Designing a nanobody against a bacterial YdhG-like protein

The target is a bacterial protein containing a YdhG-like domain. The site is made mostly of loops and strands, with a small contribution from a helix.

Target sequence: MKEETIETYIQKFPENIQEILKRVREIILSCNTELEETIKYGIPTFILHGNLVHFAAYKKHLGFYPDPSGVEAFKDKLEGYTISKGGIQFLYTESIPYDLIAEITLFRVKENIEKAQKKSV

Starting nanobody, 121 residues: DVQLQESGGGSVQAGGSLTLSCTASGLIFSIPLMGWYRQAPGKERELIATINDGGITEYKDSVQGRFIITRDNTGDNTKSTVTLQMNRLKPEDTAVYYCNTQDPDFETDTWGQGTRVTVSS

The two are predicted to dock like this:
Amino acid sequence: MKEETIETYIQKFPENIQEILKRVREIILSCNTELEETIKYGIPTFILHGNLVHFAAYKKHLGFYPDPSGVEAFKDKLEGYTISKGGIQFLYTESIPYDLIAEITLFRVKENIEKAQKKSV
Amino acid sequence: DVQLQESGGGSVQAGGSLTLSCTASGLIFSIPLMGWYRQAPGKERELIATINDGGITEYKDSVQGRFIITRDNTGDNTKSTVTLQMNRLKPEDTAVYYCNTQDPDFETDTWGQGTRVTVSS
């Protein structure tokens, strides 16, 4: 089995979807300079003191997985979207809310940093 | 709360065929990646085939061309069934076969109980 990267993952999709995925990737990376990129659960995964966020391309929507804490913290801004405990669906036929993705990612960055700092006390 | 139900398996002479089936239920979102692992006595569990939500497959070299993984998702995405068609079986294929799902929503792996396949010469 070949080892997959976020780049090889994105390349599997149609070009219009690739442009969305590349933009989501760059937005997430811009939230903190120390993020690591990997593949977990078969999808793009970002690491900062543990798992931070994931995203996945589906046939009709982008899946964004900021952990249950990220979904709960932004529950009011997520009205109108389909959500699960740890995931959010963004339809390709609607505008992808890149600013909201950035907000949720920054929340998760802060959360993971704070949890890591508690261990040093 | 993903649940896996495996079926199939058994004993077959070398050159024969078997079909394994695995249904994942209790899904909220579609699972991005499902797959089959196997474990021969005294050996490590090895990944042999994967299939993503869109039907993109990957195979371990030792089964490429002999095994075919397919996937069917229900229209509401609450269940997914993967099937492993195993052709031209060899004694070296004797193992316990495990269905696996990787769920980014809860960041968990779910494993089937295992299905024994015995290939006699």
């Amino acid at each position: 089995m070949k080892e997959e990267t976020i780049e090889t993952y994105i390349q599997k999709f149609p070009e219009n979807i690739q442009e969305i995925l590349k933009r989501v990737r760059e937005i997430i990376l811009s939230c903190n300079t120390e993020l690591e990129e990997t593949i977990k659960y078969g999808i793009p995964t970002f690491i900062l003191h543990g798992n931070l966020v994931h995203f996945a391309a589906y046939k009709k929507h982008l899946g964004f997985y900021p952990d249950p804490s990220g979904v709960e913290a932004f529950k009011d801004k997520l009205e109108g979207y389909t959500i699960s405990k740890g995931g959010i669906q963004f339809l390709y036929t609607e505008s992808i809310p890149y600013d909201l993705i950035a907000e949720i990612t920054l929340f998760r960055v802060k959360e993971n940093i704070e949890k890591a700092q508690k261990k040093s006390v | 709360d993903v649940q896996l139900q495996e079926s199939g398996g058994g004993s077959v002479q070398a050159g024969g065929s078997l079909t394994l089936s695995c249904t994942a239920s209790g899904l909220i979102f579609s699972i991005p990646l499902m797959g089959w692992y196997r474990q021969a006595p005294g050996k490590e569990r090895e990944l042999i085939a994967t299939i993503n939500d869109g039907g993109i497959t990957e195979y371990k070299d030792s089964v490429q061309g002999r095994f075919i993984i397919t996937r069917d998702n229900t229209g509401d995405n609450t269940k997914s069934t993967v099937t492993l068609q195993m052709n031209r079986l060899k004694p070296e294929d004797t193992a316990v076969y495990y269905c696996n799902t990787q769920d980014p929503d809860f960041e968990t792996d779910t494993w089937g109980q295992g299905t024994r396949v015995t290939v006699s010469s």

All structures and outcomes here come from comparing computed predictions, and none is measured. Numbering runs sequentially along each chain, not by an antibody scheme, and residues belong to the binder unless marked as the target's.

In the starting model, CDR1 lies against target G42, I43, Y58, Y65 and part of the stretch from I83 to Q89. CDR2 meets target M1, K12 and Y58, while CDR3 reaches a patch that includes target Y41, H54, Y65 and S84. The parent sequence is always the best design so far.

1. L33 in CDR1 rests on target G42, while D105 in CDR3 lies against target Y65 and hydrogen-bonds to target S84 and the G86 backbone. Would you keep L33P+D105G or drop it? Drop it; predicted binding suffers greatly. The variant has no reliable placement on the target. Proline may distort the backbone and glycine cannot make aspartate's side-chain bonds, so either change could be responsible.

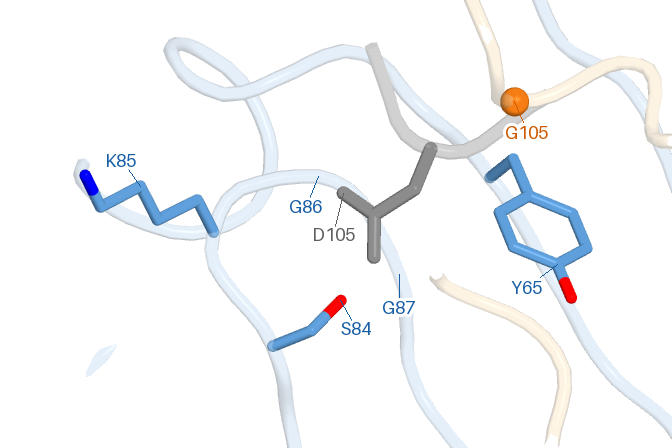
D105G is shown with the variant laid onto the parent's pose, the old side chain in gray, the new residue in orange and target Y65, S84, K85, G86 and G87 in blue. These views use one predicted model apiece and draw its polar contacts as dashes; only those that persist from model to model count as bonds in the text.

2. D105S alters only the aspartate that bonds to target S84 and G86. What is the verdict? It is predicted to be highly detrimental, and again no dependable complex emerges. Serine can form hydrogen bonds, but probably lacks the reach or charge that this target loop calls for.

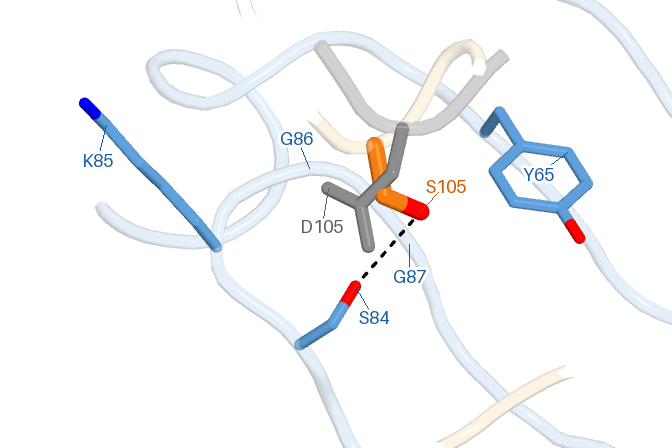
D105S is shown beside target Y65 and S84 through G87.

3. I28 in CDR1 grazes target S84, and E58 in CDR2 forms a salt bridge with target K12. Is binding preserved in I28T+E58D? It is predicted to be preserved and improved, and this becomes the parent sequence. T28 still only grazes target S84, while D58 gives up the bridge and settles against target M1. E107 also loses a backbone hydrogen bond to target Y41. These contacts do not readily explain the gain, and neither change can be credited alone.

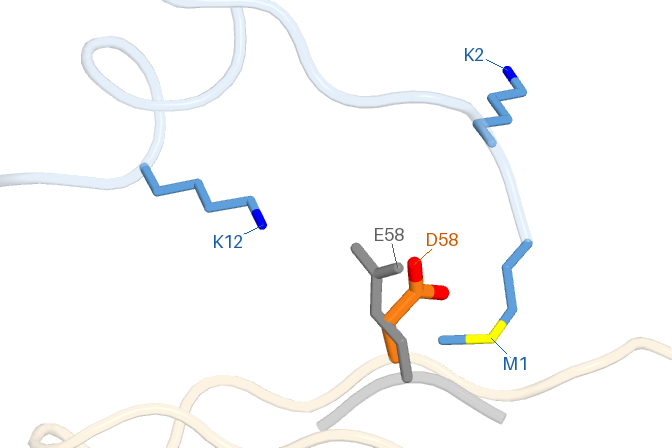
E58D is shown with target M1, K2 and K12.

4. Y59 in CDR2 brushes target M1, and Q102 in CDR3 lies against target Y41, hydrogen-bonding to its backbone. If Y59I+Q102L is introduced, is binding predicted to drop? Yes, steeply, with no trustworthy binding position. Leucine cannot replace the bond made by glutamine's amide, though losing the tyrosine may matter too.

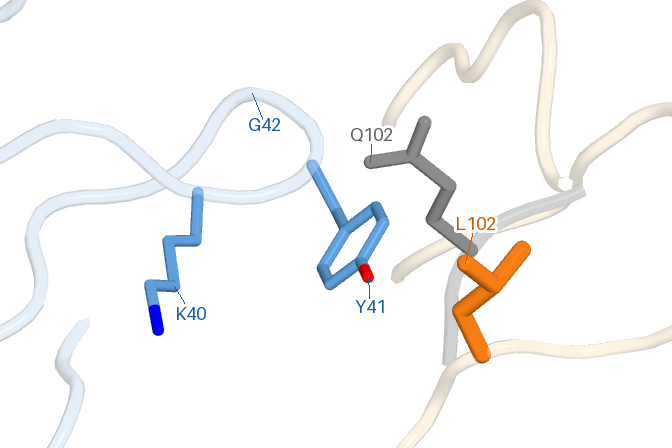
Q102L is shown with target K40, Y41 and G42.

5. I31 in CDR1 has no consistent contact with the target. Is I31L worse than the parent sequence? Yes, its predicted binding is worse. L31 just reaches target Y58, but S30 loses its backbone hydrogen bond to that residue, and P32 and L33 lose contact with target I43 and G42, respectively. The differently branched side chain may shift the surrounding loop.

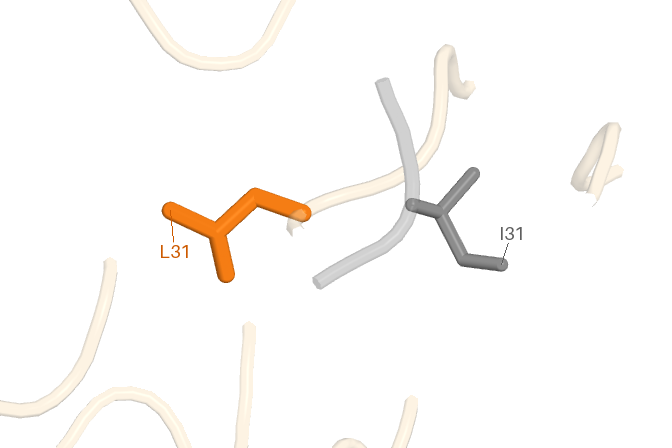
I31L is shown with no target residue close enough to be drawn.

6. D58 sits against target M1. How does D58L bind compared with the parent sequence? It is predicted to bind far more weakly. Leucine only skims target M1 and E4, and T50 loses its contact with target M1, although L33 gains one with target Y41. Both acidic residues fare better here, which suggests that this position suits a polar or negative side chain.

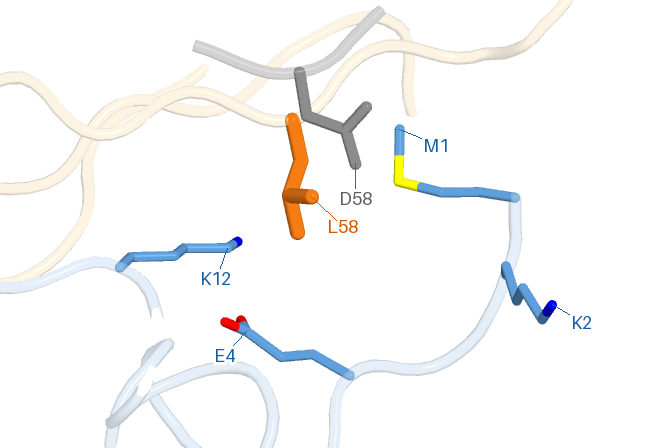
D58L is shown with target M1, K2, E4 and K12.

7. I56 in CDR2 presses against target K12. Would you keep I56F or drop it? Drop it; predicted binding suffers. Phenylalanine meets the same lysine, so the contacts offer no clear explanation. The larger, flat ring may simply fit less well.

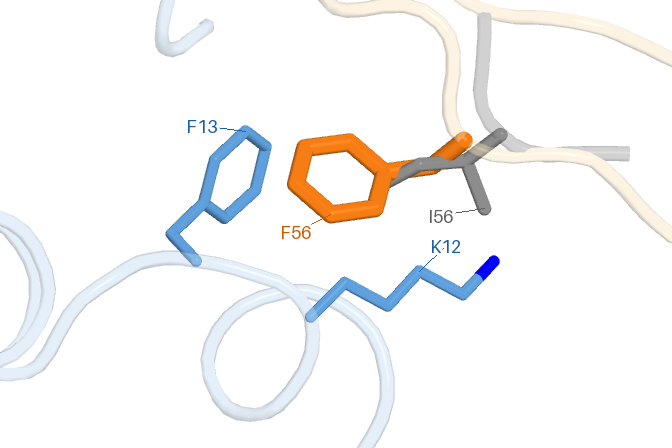
I56F is shown beside target K12 and F13.

8. Y59 makes glancing contact with target M1, as D103 in CDR3 does with target Y41. What is the verdict on Y59S+D103Q? The prediction is strongly detrimental, with no reliable bound arrangement. Such light contacts hardly account for the loss, so one or both residues may instead support the nanobody's own shape.

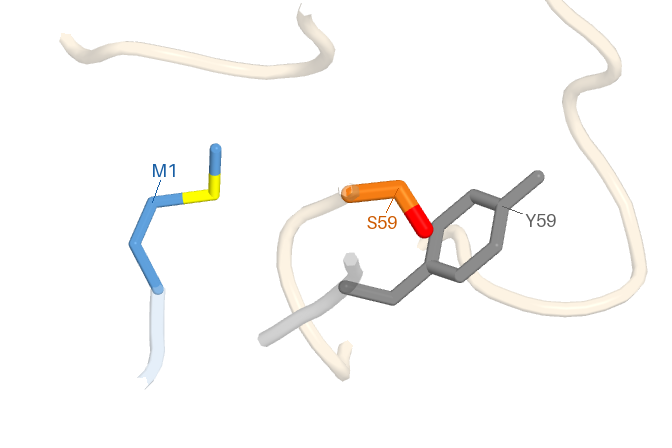
Y59S is shown near target M1.

9. P32 in CDR1 rests on target I43. E107 in CDR3 lies against target Y41, hydrogen-bonds to target N51 and H54, and sits near the like charge of target D67. Is binding preserved in P32T+E107S? No, it is predicted to be greatly reduced, and the binder's placement becomes uncertain. Threonine may loosen CDR1, or serine may be too short for glutamate's bonds; the two effects cannot be separated.

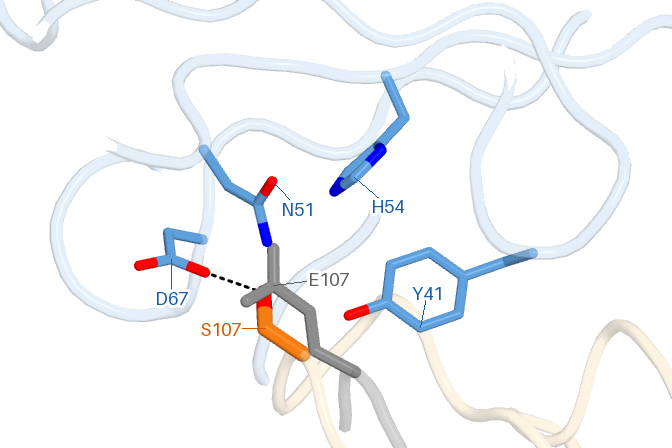
E107S is shown with target Y41, N51, H54 and D67.

10. D105 bonds to target S84 and G86, and E107 to target N51 and H54. If D105M+E107Y is introduced, is binding predicted to drop? Yes, sharply, and no convincing complex forms in the model. This fits the other losses seen on replacing D105, although the bulky tyrosine may contribute.

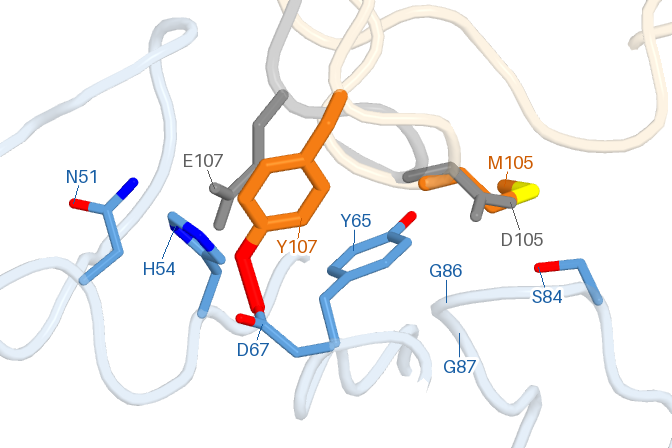
D105M+E107Y is shown with target N51, H54, Y65, D67, S84, G86 and G87.

11. D103 has only a fleeting contact with target Y41. Is D103R worse than the parent sequence? Yes, predicted binding is far worse, with no dependable position on the target. This single change shows that the position matters despite its slight contact. Aspartate may help shape CDR3, or the long, positive arginine may be unwelcome near target K85.

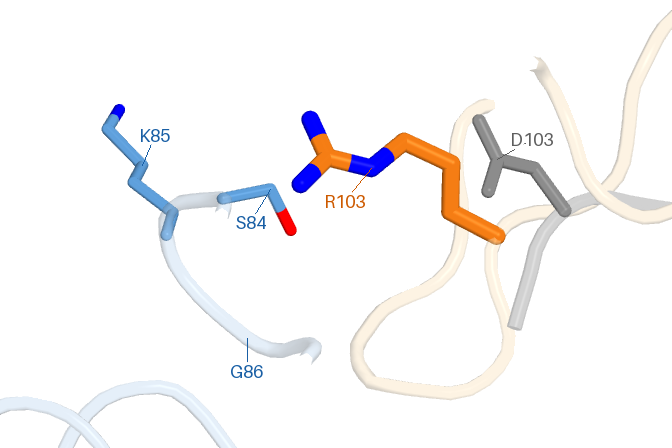
D103R is shown with target S84, K85 and G86.

12. I31 makes no steady target contact, while E107 bonds to target N51 and H54 close to target D67. How does I31L+E107K bind compared with the parent sequence? It is predicted to bind more tightly, and both changes are carried forward. K107 keeps the contact with target Y41 and a hydrogen bond to target H54, lets go of target N51, and forms a salt bridge with target D67. L31 grazes target Y58. Elsewhere, P32 gains contact with target Y58, I56 with target F13, and D53 bonds to the target K59 backbone, while F29 leaves target Y65 and L33 leaves target G42. Since I31L alone harms the same parent, the gain points to E107K, probably because repulsion becomes attraction.

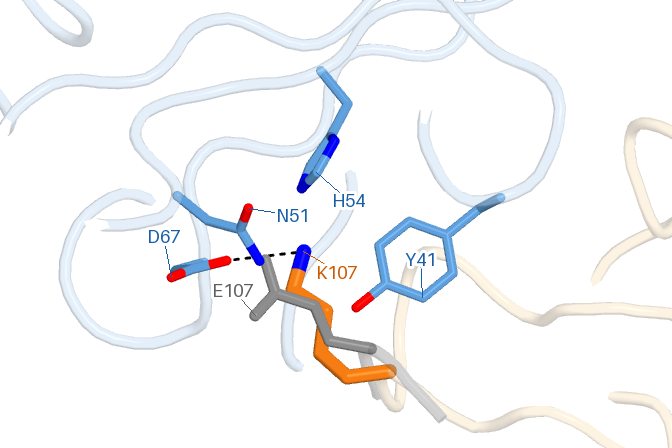
E107K is shown with target Y41, N51, H54 and D67.

13. D53 in CDR2 lies against target Y58 and bonds to the target K59 backbone, while T108 in CDR3 brushes target Y41. Would you keep D53G+T108N or drop it? Drop it; predicted binding suffers badly. G53 scarcely reaches target Y58, and N108 has no lasting contact. P32 loses target I43 and Y58, though F29 gains target I88. Removing the aspartate is a plausible cause, but it is not tested alone.

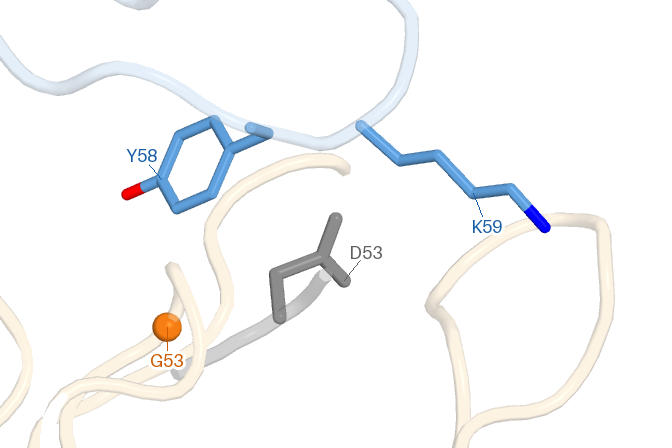
D53G is shown beside target Y58 and K59.

14. G54 in CDR2 lightly touches target K59. What is the verdict on G54P? It is predicted to be beneficial, and the variant becomes the parent sequence. Proline nestles against target Y58 and K59. Its ring probably supplies nonpolar surface that glycine lacks, and may also stiffen the loop in a suitable shape.

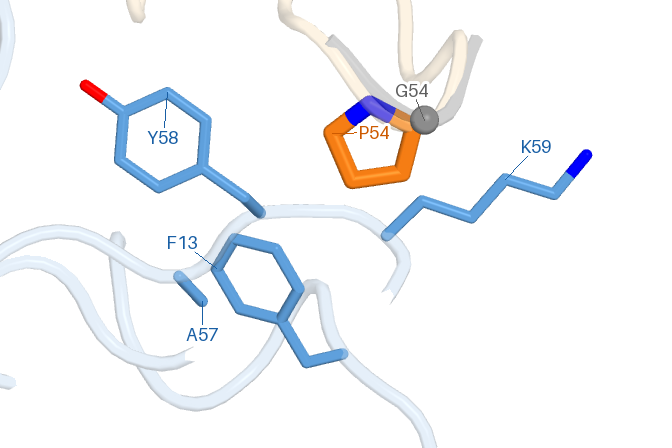
G54P is shown with target F13, A57, Y58 and K59.

15. S30 in CDR1 rests on target Y58, and D58 on target M1. Is binding preserved in S30Y+D58E? No, it is predicted to be reduced. Y30 stays against target Y58 and adds a backbone hydrogen bond to it. E58 regains the salt bridge with target K12, while framework K60 loses contact with target M1. As in variant 3, the design with D58 comes out ahead, perhaps through a better fit around target M1, but both comparisons include a second change.

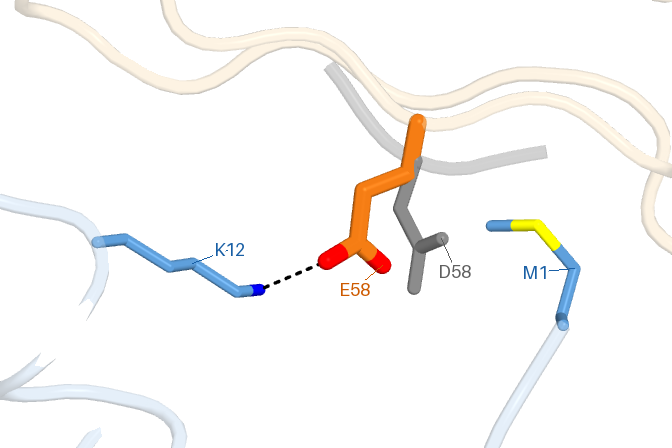
D58E is shown with target M1 and K12.

The best design is variant 14, which carries I28T+I31L+G54P+E58D+E107K. It is predicted to bind far better than the starting nanobody, and its interface is modelled with confidence.

Final sequence: DVQLQESGGGSVQAGGSLTLSCTASGLTFSLPLMGWYRQAPGKERELIATINDPGITDYKDSVQGRFIITRDNTGDNTKSTVTLQMNRLKPEDTAVYYCNTQDPDFKTDTWGQGTRVTVSS

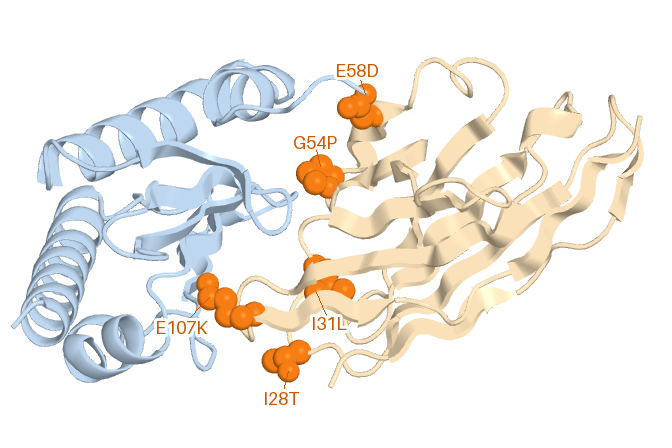
The whole final complex is shown with the target in pale blue, the binder in pale orange and the side chains that differ from the start as orange spheres.

In CDR3, the predictions favor lysine at 107 opposite target D67, aspartate at 105 to bond with target S84 and G86, and aspartate at 103 despite its slight contact. Q102 and P104 cover target Y41, and F106 meets target K85, though none of these is tested alone.

In CDR2, they favor proline at 54 against target Y58 and K59, isoleucine over phenylalanine at 56 by target K12, and an acid, tentatively aspartate, at 58 beside target M1. The best design also retains D53 for its bond to the target backbone, along with the CDR1 contacts of F29 near target I83, S30 on target Y58 and P32 on target I43 and Y58.

The predictions argue against replacing D105, placing arginine at 103 or leucine at 58, and leaving a negative charge facing target D67.